Researcher: The site on this NIPSNAP family protein from an Actinomycetes bacterium mixes glutamate-rich helices with aromatic and basic side chains. How does a minibinder cover the greasy parts while accommodating the charges?

The target sequence is MKTTQLRRYEIQPGAMDAFVEWFSGPLVTARTAHGFHPESAFVDSRENLFFWVVSHEGAEDEFLAAEKIYEESAERALAFESYPGTITAKQASIVRPIPV

The starting binder is DDVEEELLKRLKKILREAENESDKKVIRKVRRLVRRYYEKNKKSKPRRALFKLLMRRAKKLKNKSDVKKFVKRVLNFVKNKSV

Modeller: Every structure and binding effect discussed here is computed, not measured. At the start, the binder's third and fourth helices lie against the target's helical stretch around A77, and its tail reaches toward the target's Y9 and W22.

Researcher: Take V to I at position 83, the binder's tip. The valine nestles among the target's Y9, W22, L27, F80, I87 and K90, and its backbone hydrogen-bonds to R31 and Y70.

Modeller: Computed binding goes down sharply, and no reliable pose emerges. The pocket may be too snug for an extra carbon.

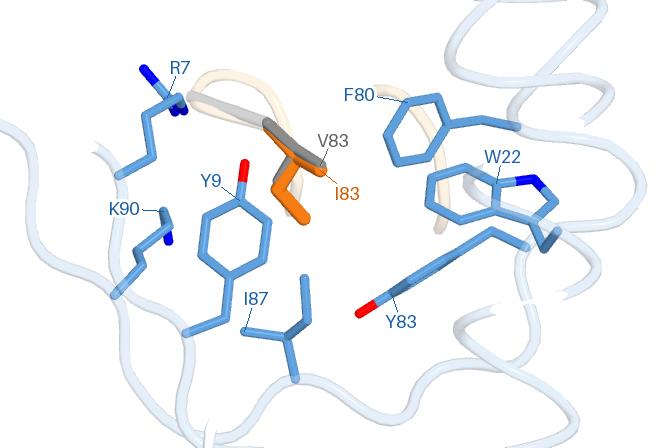
V to I at position 83 near target Y9, W22, F80 and I87, with the old side chain gray, the new one orange and target residues blue. Throughout, dashed lines are the polar contacts of just the one model drawn; the description keeps to bonds found in a majority of the models.

Researcher: What about F to W at position 77, in helix 4? The phenylalanine rests on the target's E72, R76 and A77, with a backbone hydrogen bond to R76.

Modeller: This candidate ranks far lower and cannot be placed with confidence. The larger double ring probably crowds the target helix.

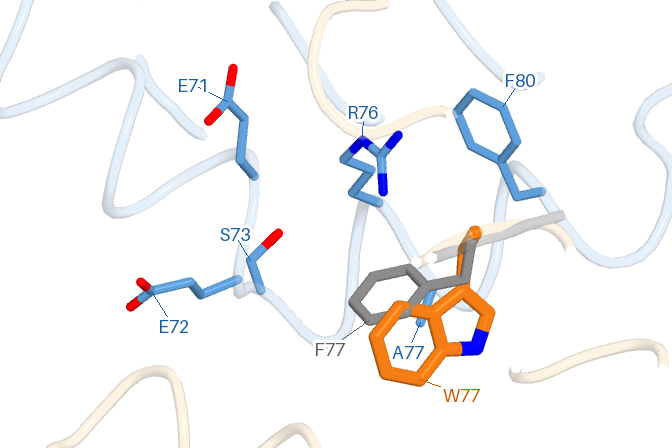
F to W at position 77, beside target E72, R76 and A77.

Researcher: And K to R at position 81? This tail lysine lies against the target's E71 and R76.

Modeller: Predicted binding is greatly reduced, leaving no dependable pose. The charge is the same, so the broader guanidinium group may fit poorly beside the target's arginine.

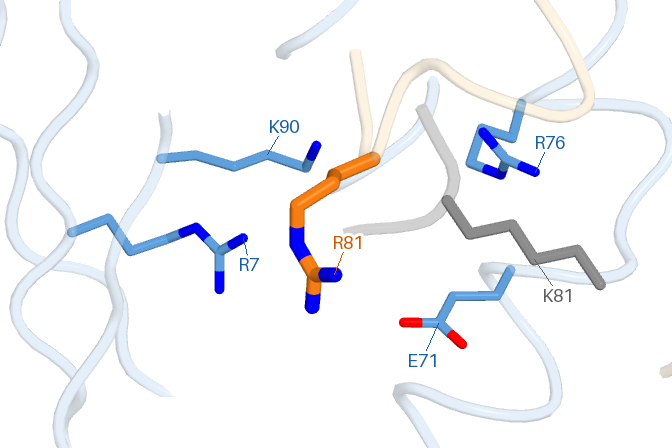
K to R at position 81, laid onto the earlier pose near target E71 and R76.

Researcher: Consider L to R at position 50 with R to K at position 57, both in helix 3. The leucine grazes the target's E72, S73, A74 and A77, and the arginine forms a salt bridge with E81.

Modeller: The pair ranks far lower, with its placement uncertain. Burying a new charge or weakening the bridge could each be costly, but the swaps cannot be separated.

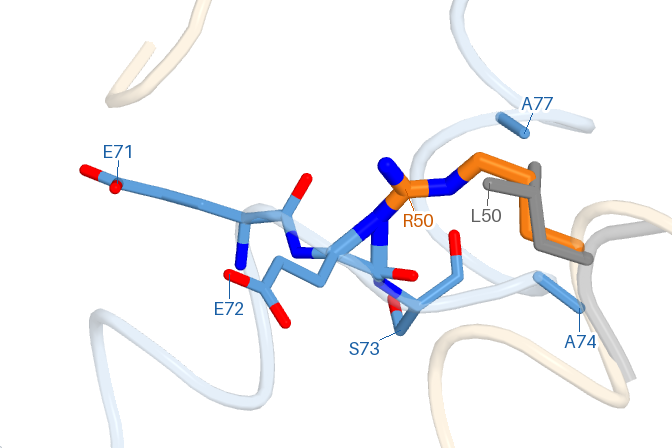
L to R at position 50, near target E72, S73, A74 and A77.

Researcher: How about A to L at position 49 with K to L at position 81? The helix 3 alanine just brushes the target's A74, while the lysine meets E71 and R76.

Modeller: Computed binding goes down steeply, with no trustworthy pose. Leucine may suit neither polar neighbourhood, though either swap could be responsible.

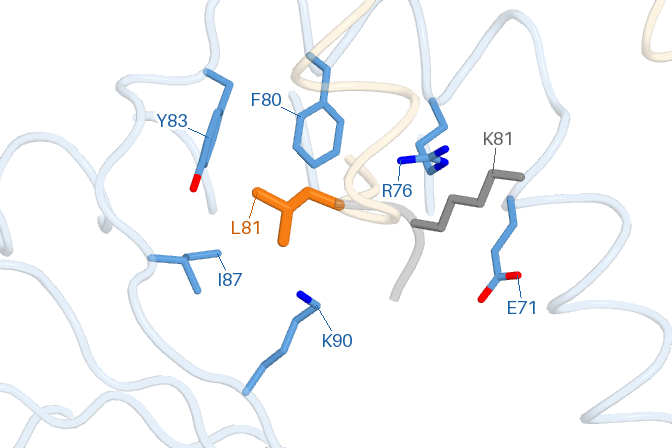
K to L at position 81, laid onto the earlier pose near target E71, R76 and K90.

Researcher: Try S to G at position 82, in the tail. The serine hydrogen-bonds to the target's R7 through both side chain and backbone, and touches K90.

Modeller: Predicted binding is improved, and this becomes the running best. The glycine backbone hydrogen-bonds to the target's R7, R31 and E71, although binder K81 loosens from R76 and binder V83 leaves L27. Glycine's flexibility likely lets the backbone turn toward these polar partners.

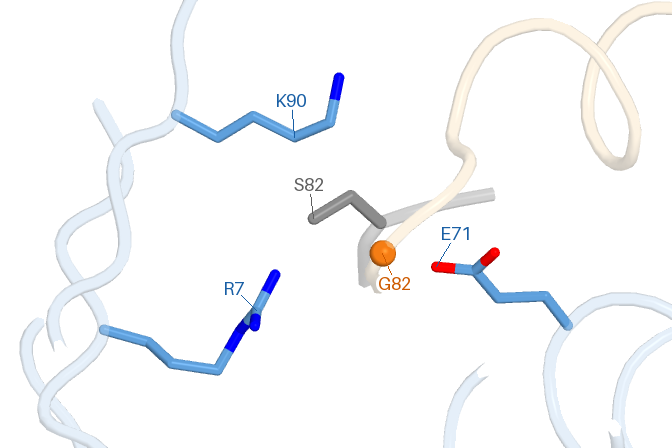
S to G at position 82, among target R7, E71 and K90.

Researcher: On that design, what of R to T at position 73 with V to Y at position 83? The helix 4 arginine leans on the target's E81, and the valine sits in its aromatic pocket.

Modeller: The candidate ranks far lower and has no convincing pose. Tyrosine overfilling the pocket would agree with the isoleucine result, but removing the arginine may also matter.

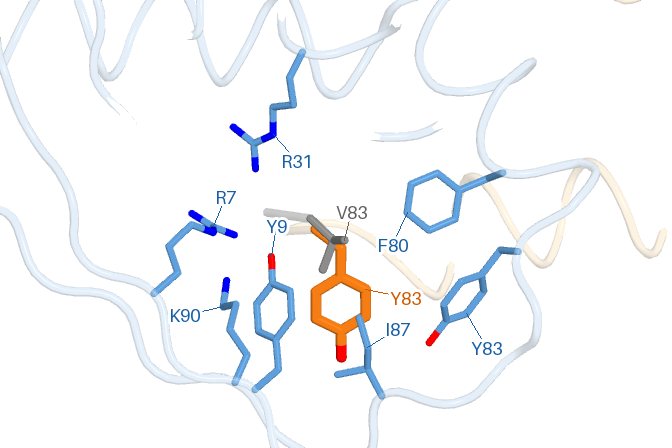
V to Y at binder position 83, near target Y9, F80, I87 and K90.

Researcher: Suppose the swap is L to N at position 50, where leucine skims the target's E72, S73, A74 and A77.

Modeller: Predicted binding is heavily reduced, and the pose is in doubt. Such light contacts don't explain so large a loss. Perhaps leucine supports the binder's own helix, which asparagine favors less.

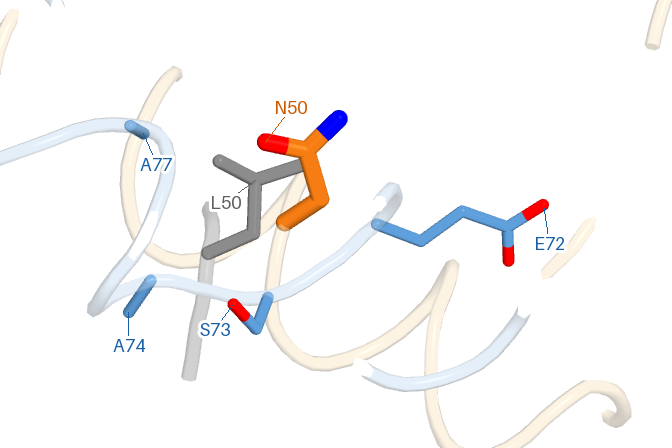
L to N at position 50, facing target E72, S73, A74 and A77.

Researcher: And L to Y at position 54? This helix 3 leucine has no consistent contact with the target.

Modeller: It ranks higher, so tyrosine joins the running best. The ring reaches the target's A77, probably covering a small nonpolar surface beyond the leucine's reach.

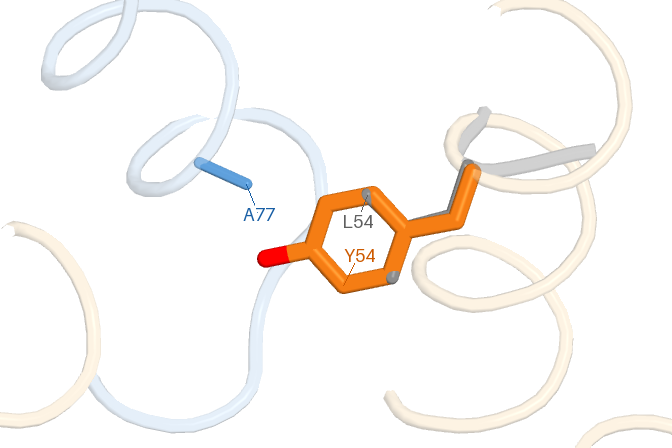
L to Y at position 54, next to target A77.

Researcher: What does K to E at position 79 do? The lysine, in helix 4, only glances off the target's K90.

Modeller: Predicted binding is essentially unchanged, so the lysine stays. The glutamate hydrogen-bonds to the target's K90 through its backbone, which any residue could offer. That may be why reversing the charge matters little.

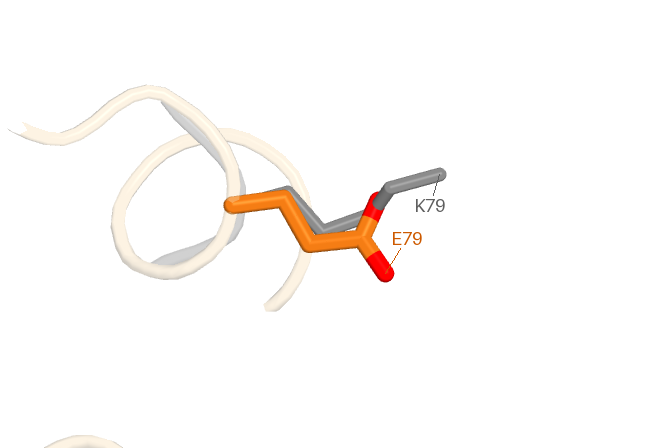
K to E at position 79, with no target residue near enough to be drawn.

Researcher: Take K to Q at position 81. In the running best, this lysine lightly touches the target's E71, R76 and K90.

Modeller: Computed binding goes down, and the swap is dropped. The glutamine backbone hydrogen-bonds to the target's K90, and binder N80 gains a hydrogen bond to the target's Y83, so the new contacts don't explain the decline. Given the arginine result, lysine's slender shape and charge may both count.

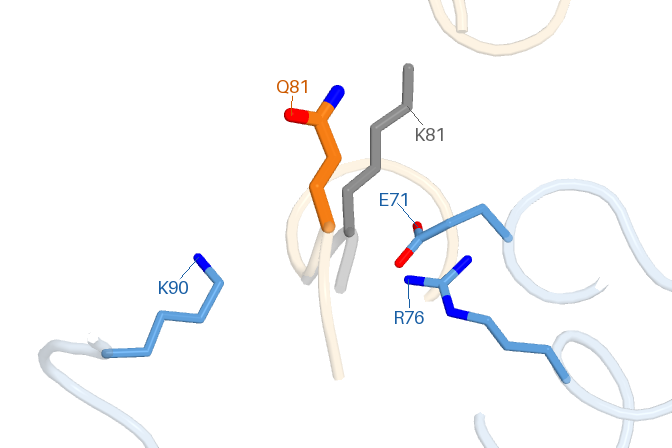
K to Q at position 81, near target E71, R76 and K90.

Researcher: How does F to V at position 77 fare, where the ring lies across the target's E72, R76 and A77?

Modeller: It ranks about level, and phenylalanine remains. Valine keeps the backbone bond to the target's R76 and touches A77 and F80, while binder V83 gains a backbone bond to R76. A smaller nonpolar group seems sufficient.

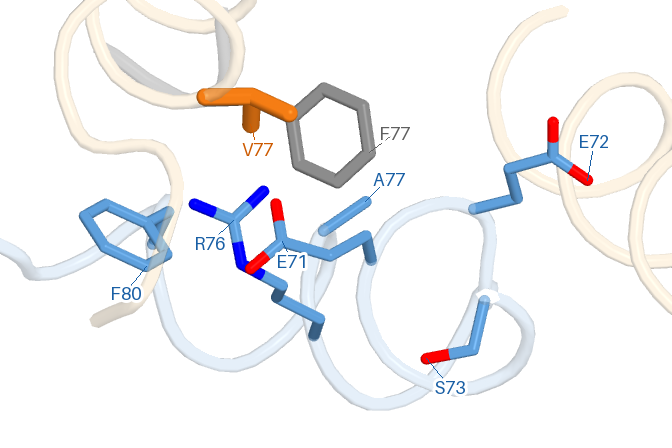
F to V at position 77, near target R76, A77 and F80.

Researcher: And N to Y at position 76? The helix 4 asparagine rests against the target's Y83.

Modeller: Computed binding holds about steady, so the running best stands. Tyrosine touches the target's Y83 and G85, perhaps too peripheral a surface to matter.

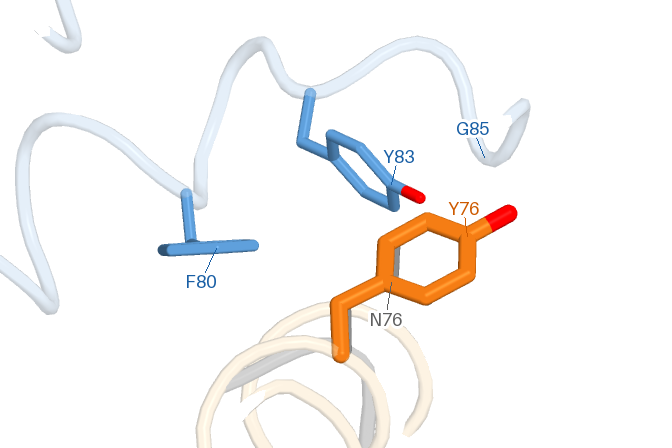
N to Y at position 76, beside target Y83 and G85.

Researcher: Consider P to I at position 46 with A to R at position 49, both in helix 3. The proline contacts the target's I69 and E72, and the alanine is at the fringe of A74.

Modeller: Predicted binding is improved, and both swaps enter the running best. Isoleucine keeps the proline's partners, while arginine lies against the target's A74 and forms a salt bridge with E75. Charge pairing plausibly helps, as might the branched nonpolar side chain, but neither swap is isolated.

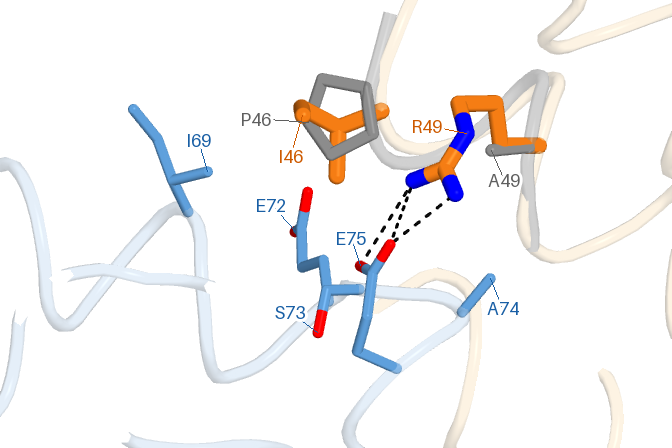
P to I at position 46 and A to R at position 49, along target I69, E72, A74 and E75.

Researcher: What about L to K at position 50, with the leucine still only skirting the target's E72, S73, A74 and A77?

Modeller: This ranks lower, so leucine is kept. Lysine presses against those same residues and hydrogen-bonds to the E72 backbone, and binder V83 gains a backbone bond to R76. However, binder L53 loses the target's A74, and binder K79 loses its bond to K90. Together with asparagine, this suggests that polar groups fit poorly here.

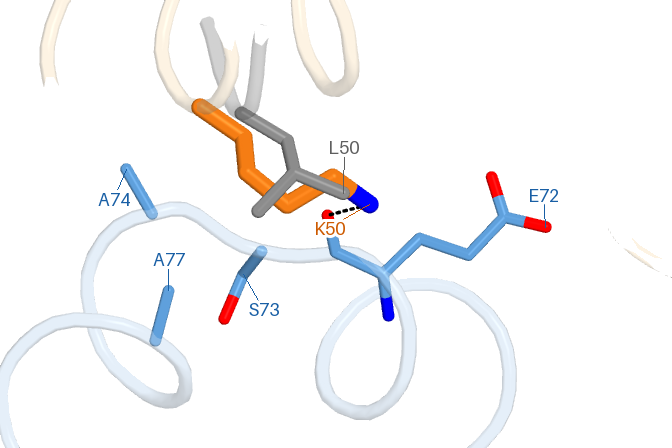
L to K at position 50, against target E72, S73, A74 and A77.

Researcher: And F to M at position 77, again replacing the ring on the target's E72, R76 and A77?

Modeller: Predicted binding is about unchanged, and the swap is not adopted. Methionine keeps the backbone bond and touches the target's R76, A77 and F80. Binder I46 and V83 gain contacts while Y54 and N80 lose some, and these shifts may cancel out.

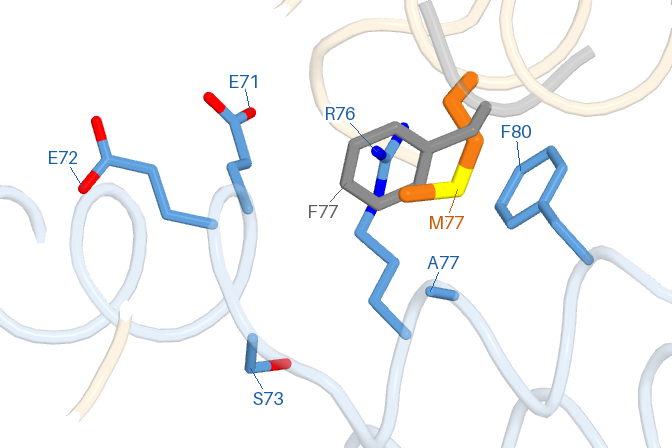
F to M at position 77, near target R76, A77 and F80.

Researcher: Which design is best overall?

Modeller: The one with isoleucine at 46, arginine at 49, tyrosine at 54 and glycine at 82. It ranks far higher than the start, and its predicted interface is confident.

Its sequence is DDVEEELLKRLKKILREAENESDKKVIRKVRRLVRRYYEKNKKSKIRRRLFKLYMRRAKKLKNKSDVKKFVKRVLNFVKNKGV

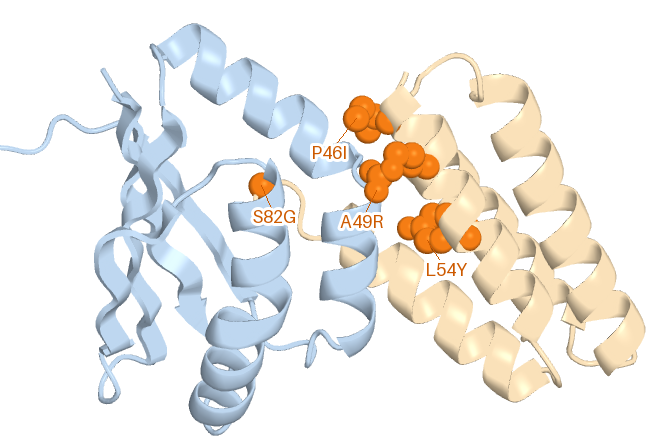
The final complex, with the target pale blue, the binder pale orange and side chains that differ from the start as orange spheres.

Researcher: So what does this target want from a binder?

Modeller: The predictions favor a tail with lysine at 81, glycine at 82 for backbone hydrogen bonds, and a compact valine at 83 in the aromatic pocket. Along helix 3, they favor leucine at 50 and tyrosine at 54, with isoleucine at 46 and arginine at 49 supported only as a pair. Binder L53 covers the target's A74, A77 and L78, and arginines at 47, 49 and 57 bridge to the target's E72, E75 and E81, though none of these is varied alone. Position 77 accepts phenylalanine, valine or methionine, while 76 and 79 appear tolerant. The predictions argue against extra bulk at 77 or 83, polar side chains at 50, and replacing the lysine at 81.